# Shaping a minibinder for L-fuculose phosphate aldolase

L-fuculose phosphate aldolase is a bacterial enzyme of fucose breakdown. The site considered here combines helical surfaces with neighbouring loops, offering a hydrophobic patch flanked by acidic residues. A 71-residue minibinder meets it with its second and third helices.

Target sequence: MNHTGSIQLFLDTCHLIHAKGLVSGSGGNISLRCDDGILITPSGRSLESLKEEDLVLLQMDGSCTCPNGGIPSKEWRMHLACYHARPDVSALVHVHSSNAVAVSCMKDADSSCAIPVYTPGYSMRVGELPLLPYMTPGSVELCDHVFPLIAERNSVLLANHGPLAVGRSMEEALNIIEEIEDEAKLFLLLGDRGIAMTKAQQNALPSHGLRF

Starting binder: MTPLEKFLAKAERDLDLLRRGEDEKVNKDAFRKAFRAALKDAMERGDGDAVDLAYDTKREFYALVAKRRRQ

A model of the two together, with the target as the first chain:
Amino acid sequence: MNHTGSIQLFLDTCHLIHAKGLVSGSGGNISLRCDDGILITPSGRSLESLKEEDLVLLQMDGSCTCPNGGIPSKEWRMHLACYHARPDVSALVHVHSSNAVAVSCMKDADSSCAIPVYTPGYSMRVGELPLLPYMTPGSVELCDHVFPLIAERNSVLLANHGPLAVGRSMEEALNIIEEIEDEAKLFLLLGDRGIAMTKAQQNALPSHGLRF
Amino acid sequence: MTPLEKFLAKAERDLDLLRRGEDEKVNKDAFRKAFRAALKDAMERGDGDAVDLAYDTKREFYALVAKRRRQ
Repeated sequence: MNHTGSIQLFLDTCHLIHAKGLVSGSGGNISLRCDDGILITPSGRSLESLKEEDLVLLQMDGSCTCPNGGIPSKEWRMHLACYHARPDVSALVHVHSSNAVAVSCMKDADSSCAIPVYTPGYSMRVGELPLLPYMTPGSVELCDHVFPLIAERNSVLLANHGPLAVGRSMEEALNIIEEIEDEAKLFLLLGDRGIAMTKAQQNALPSHGLRF
Repeated sequence: MTPLEKFLAKAERDLDLLRRGEDEKVNKDAFRKAFRAALKDAMERGDGDAVDLAYDTKREFYALVAKRRRQ
């Protein structure tokens, strides 16, 4: 790791995700593309207390090293698949945030748009969020289906599991996760009483047509 | 044939079908299974070039699928 500032930002982001309640226990995993590989969180550890020596360096070919002998997150294949699908991104955040997970478990969920678009911030950062049917965490099957979605967009909701977002920076990926979690909360609070933005209203936003 | 060679041969046929607009003849499940076998073998051998080639091919496949969907 050649960038003390980038490692500290990565760790600060991990701690912040935990402090915001976006994960609990040893849930959630994040990664950052660096010059010498992909820095990824370890398996079985809380994001709250991670230190530099706990991080695993993952290579694009799937090999990895960790100073403390740690093992990469069980989801490392999904992270790697996303970086292969999107050479232009540098960060991935995956959490099990409660409202997004709850939405992903609802009967009759719209697989093309899991959460109605209620707010401009969500519309601009997320839009129509696909819901991928449940597949075993860490499986190659999950990676096969995540890859084409992330090739065309910056986020996906995994059924019974949680949201995943990619970004050109840790902050960008985290902001997408926060929009998803906040919008999921609105959806659960509103139920069938909510009025979503129309497509015309969404298309009128200043960022339409602007993606990474 | 190695798993990579089998995957590349299948991918070549599938890409050819997509370029000709014969999308309905492409079996995506079969493509995924061949990719999985190629990737697993390449990673077990530590063959980074094979991993890159498999993913480059997969990326090309899905880029063309997305392009066809827009047409």

All structures and outcomes here are computed predictions, not measurements. Each variant makes one mutation in the parent, the best binder design up to that point.

## The two contacting helices

G48R puts an arginine on binder helix 3, where glycine only grazes the target's D61. Predicted affinity is far lower, and the variant has no reliable placement on the target. There may simply be too little room here for a long side chain.

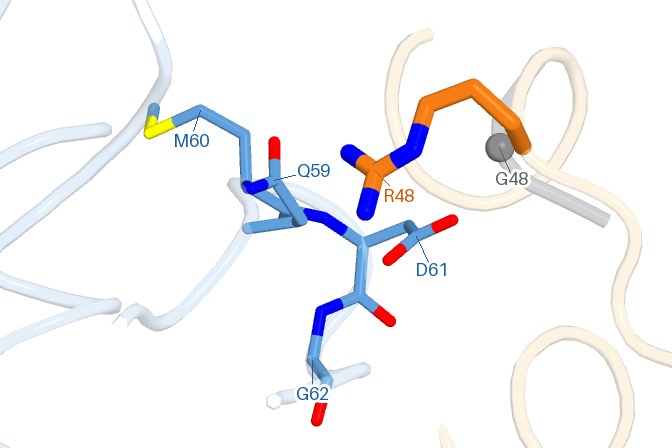
G48R overlaid on the parent's pose near target Q59, M60, D61 and G62, with the old residue in gray, the new one in orange and the target's residues in blue. Throughout, dashed lines are the polar contacts of just the one model drawn; the text counts only contacts that most of the models share.

On helix 2, R32F replaces an arginine that rests against target D144 and H145. This is predicted to impair binding severely. No convincing complex emerges, perhaps because a bulky, nonpolar ring is a poor neighbour for the charged D144.

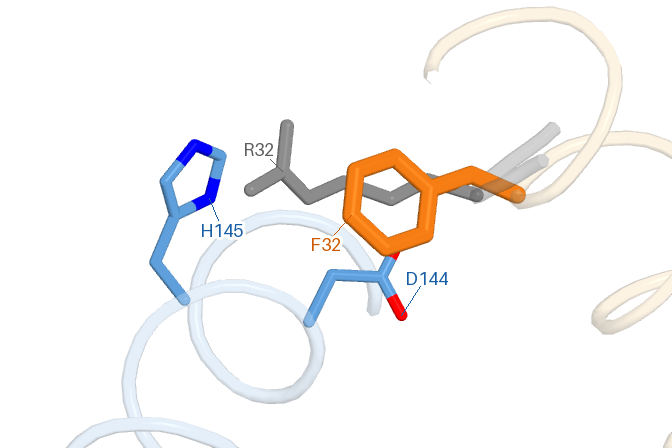
R32F beside target D144 and H145.

Y62F removes the hydroxyl from a helix 3 tyrosine that lies against target F147 and P148. The modelled interaction gets much weaker. The binder's position becomes uncertain, which suggests the hydroxyl matters, although the parent's contacts do not show why.

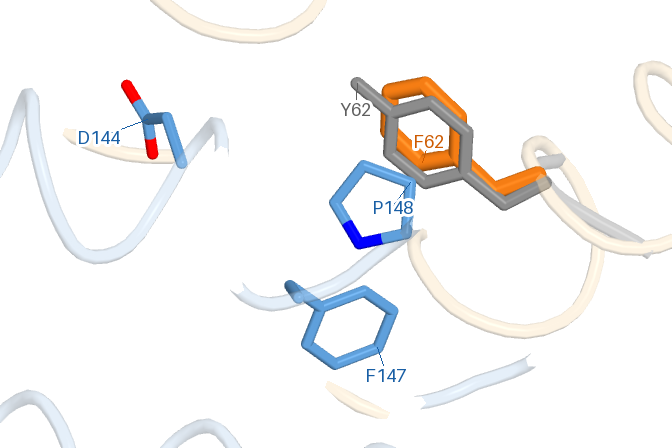
Y62F overlaid on the parent's pose, with target D144, F147 and P148.

Two turns along the same helix, Y55I changes a tyrosine nestled among target A81, H84 and F147. The variant is expected to be a far weaker binder. It has no dependable bound arrangement, and a short, branched side chain probably cannot span the patch as tyrosine does.

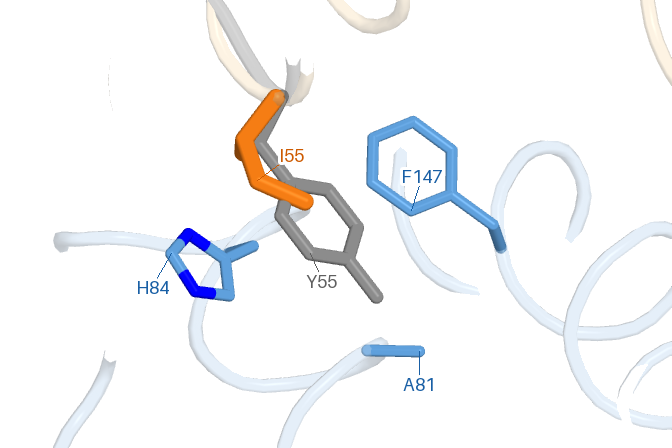
Y55I overlaid on the parent's pose, with target A81, H84 and F147.

## Charged positions on helix 2

K40D reverses the charge of a binder lysine that has no consistent partner on the target. Predicted affinity is higher, and this variant becomes the parent. The aspartate also lacks a steady contact in this model, while binder R59 now touches target P87. The benefit may be indirect, through altered electrostatics or a small shift in how the binder sits.

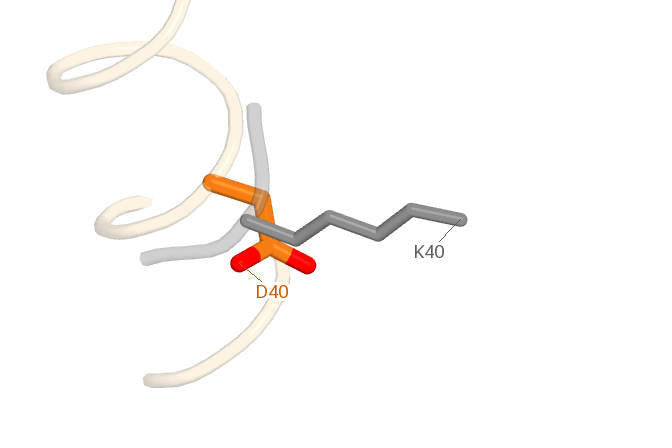
K40D on the binder, with no target residue close enough to draw.

R32N shortens the binder's R32, which in this parent leans on target D144. The modelled interaction gets much stronger, so R32N is carried forward with K40D. Asparagine keeps the D144 contact. Taken with the phenylalanine result, this suggests that a compact, polar side chain fits here better than a large one.

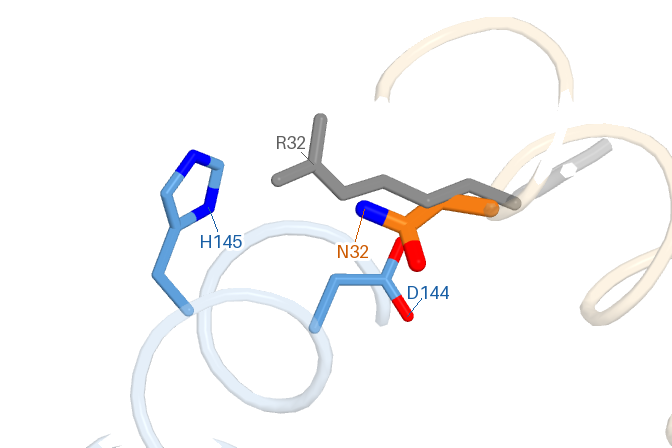
R32N beside target D144 and H145.

## Helix 3 and the loop before it

R59M replaces a binder arginine that hydrogen bonds to the backbone of target H84. The mutation is predicted to weaken binding greatly. Methionine touches target A85 and F147 but loses the hydrogen bond. Elsewhere, binder M43 reaches target W76, and binder A66 parts from target E152. The new hydrophobic contacts apparently cannot replace what arginine's charged tip provides.

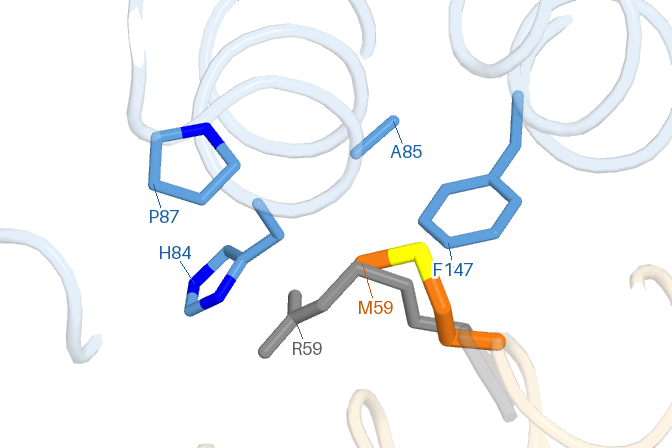
R59M among target H84, A85, P87 and F147.

The binder's V51 sits against target D61, and V51N makes it polar at a similar size. Predicted affinity is much lower. Asparagine still meets D61, and binder R59 gains contact with target F147, but binder M43 and Y55 lose touch with target D61 and A81, respectively. Valine may help seat the residues around it.

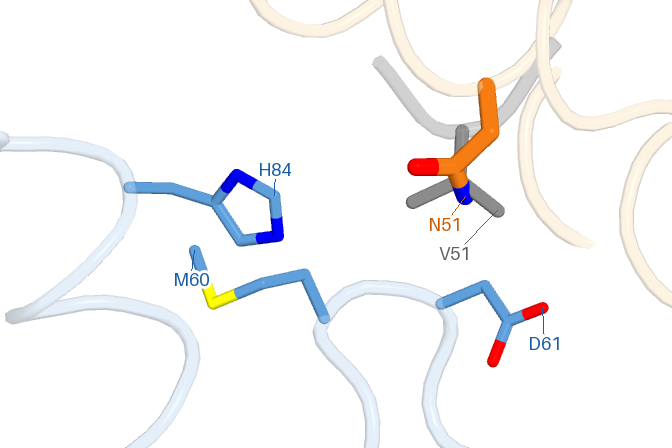
V51N near target M60, D61 and H84.

R59N puts a short amide in place of the binder arginine that bonds to the target's H84 backbone. The result is expected to be a much weaker binder. Asparagine keeps a hydrogen bond to that backbone and also touches target F147, so the bond alone seems insufficient. Arginine's combination of reach and charge, which neither replacement offers, is the likelier requirement.

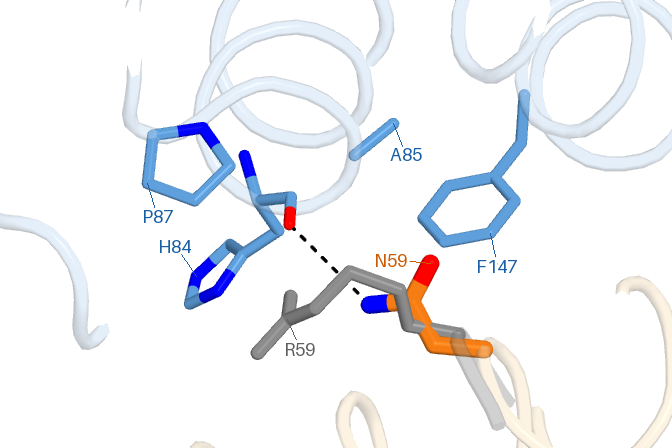
R59N among target H84, A85, P87 and F147.

K58R swaps one positive residue for another, where the binder's lysine forms a salt bridge with target D144 and lies along F147. This is predicted to impair binding sharply. Arginine retains both interactions and presses against D144 as well, so lost contacts do not explain the result. Its broad, flat tip may be harder to accommodate.

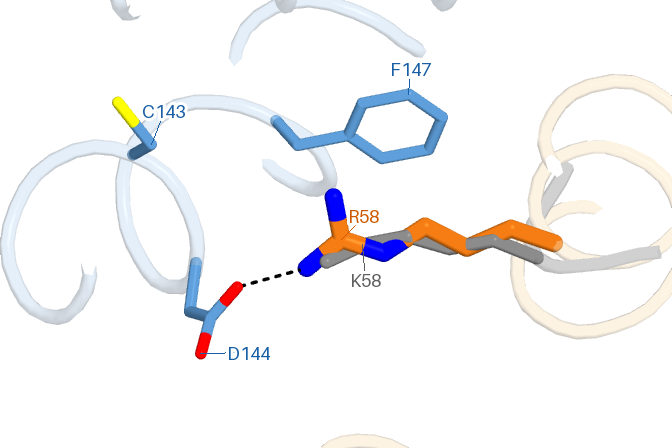
K58R with target C143, D144 and F147.

Y55E puts an acid where the binder's tyrosine covers target A81, H84 and F147. The modelled interaction gets far weaker, leaving no trustworthy pose. Glutamate gives up the ring's surface, and burying its charge against this largely nonpolar patch is probably costly.

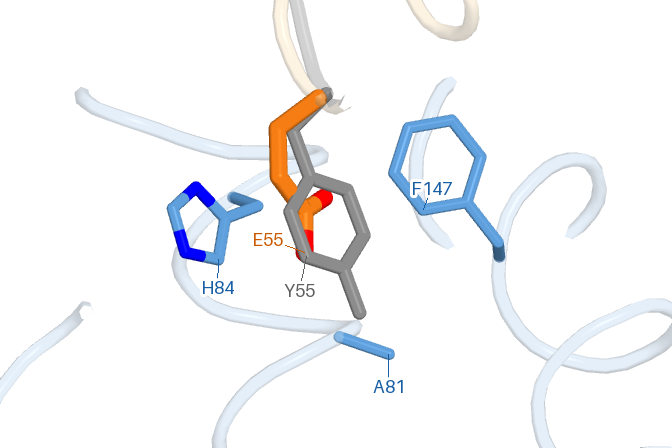
Y55E overlaid on the parent's pose, with target A81, H84 and F147.

In the binder loop leading into helix 3, G46D replaces a glycine that just brushes target D61. Predicted affinity is lower. The aspartate makes only glancing contact with target D61 and S63. Repulsion between the two acids, or the loss of glycine's flexibility in the loop, could be responsible.

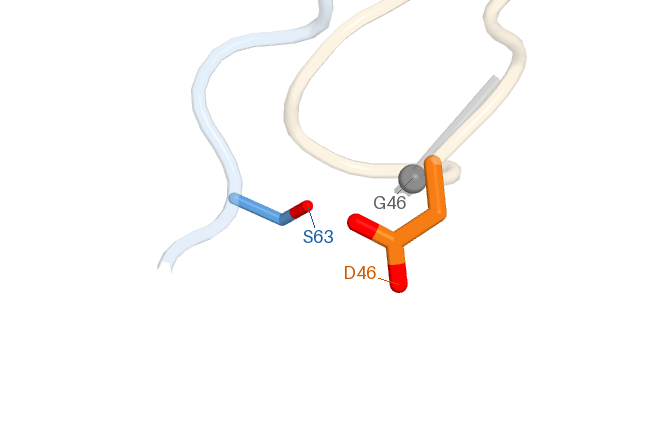
G46D near target S63.

## Around the target's D144 and F147

R36N changes a helix 2 arginine that touches target V140 and forms a salt bridge with D144. It is predicted to improve binding, and joins K40D and R32N in the parent. Asparagine stays against V140 and engages D144 through a hydrogen bond. A shorter side chain may hold the same partners while giving up less freedom of motion.

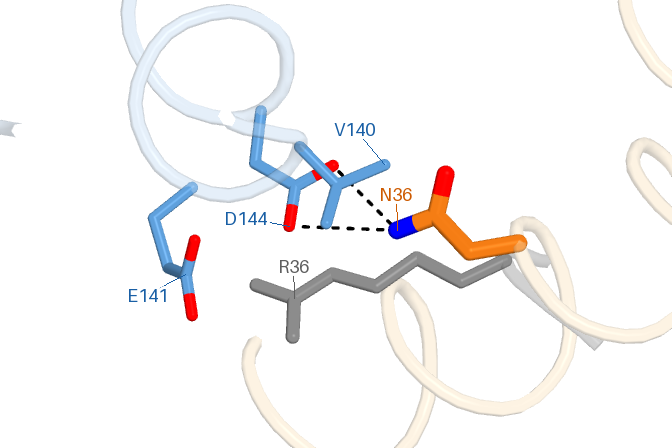
R36N with target V140, E141 and D144.

K58M removes the charge from the binder lysine that pairs with target D144 and rests on F147. Predicted affinity is essentially unchanged, and the parent keeps its lysine. Methionine preserves the F147 contact without the salt bridge, and binder R59 also comes to touch F147. Alongside K58R, this suggests that a slender shape matters more here than charge.

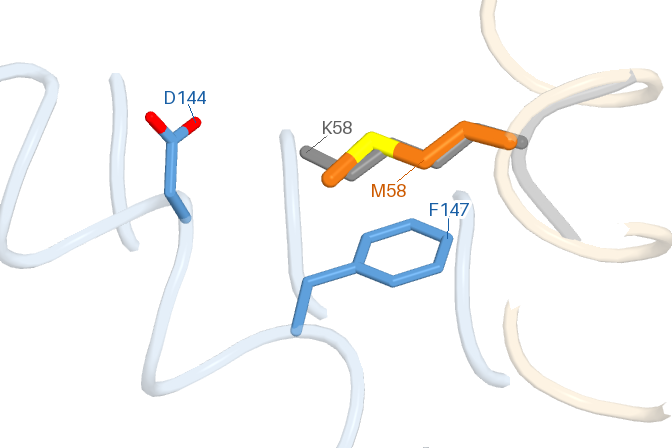
K58M with target D144 and F147.

Y55H offers a smaller aromatic ring in place of the binder tyrosine spanning target A81, H84 and F147. The mutation is predicted to weaken binding. Histidine reaches only H84, and although binder R59 gains contact with target F147, binder K58 loses its salt bridge to target D144. The penalty is milder than isoleucine or glutamate brought to their parents, hinting that a ring helps but must be large enough to cover the patch.

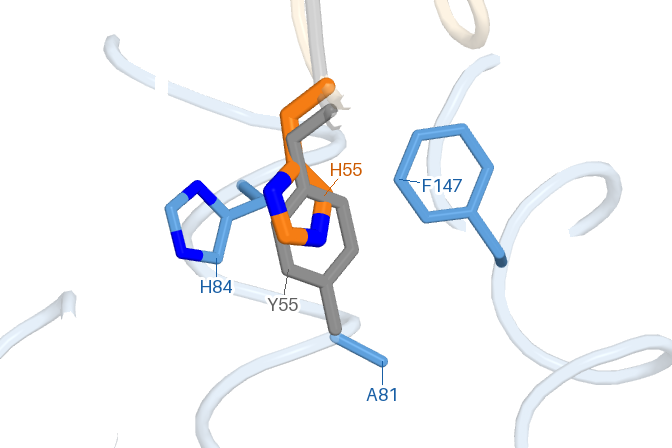
Y55H with target A81, H84 and F147.

## What this target wants

The best design overall carries R32N, R36N and K40D, all on helix 2, and is expected to be a far stronger binder than the start. In its confidently modelled complex, binder D40 forms a salt bridge with target R77, a pairing not seen consistently when K40D first appears.

Final binder: MTPLEKFLAKAERDLDLLRRGEDEKVNKDAFNKAFNAALDDAMERGDGDAVDLAYDTKREFYALVAKRRRQ

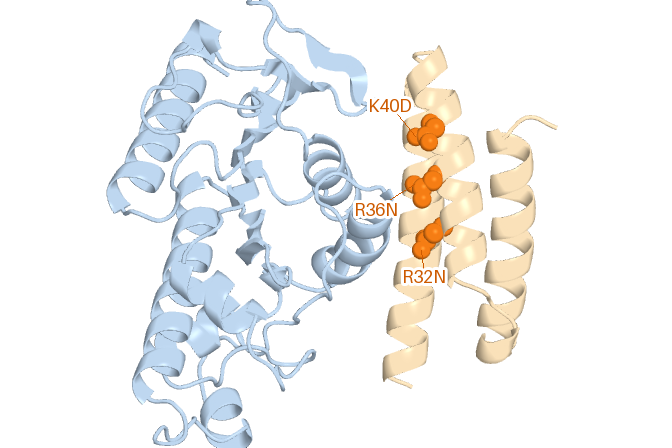
The final complex, with the target in pale blue, the binder in pale orange and the side chains changed by R32N, R36N and K40D as orange spheres.

On binder helix 3, the predictions favor tyrosine at 55 to cover target A81, H84 and F147, and tyrosine at 62 against target F147 and P148. They favor arginine at 59 reaching the target's H84 backbone, nonpolar valine at 51 beside target D61, and a slender lysine or methionine at 58 along F147. Binder M43 meets target D61 and G62, while binder A66 and R70 meet target E152, though no variant tests these positions.

On helix 2, the predictions favor compact, polar asparagines at 32 and 36 around target D144, and an acid at 40 facing target R77. They argue against a bulky ring at 32, arginine at 58, a smaller or charged residue at 55, and removing the hydroxyl at 62. Binder positions 46 and 48, which pass close to target D61, are best left as glycine on the evidence of the replacements tried.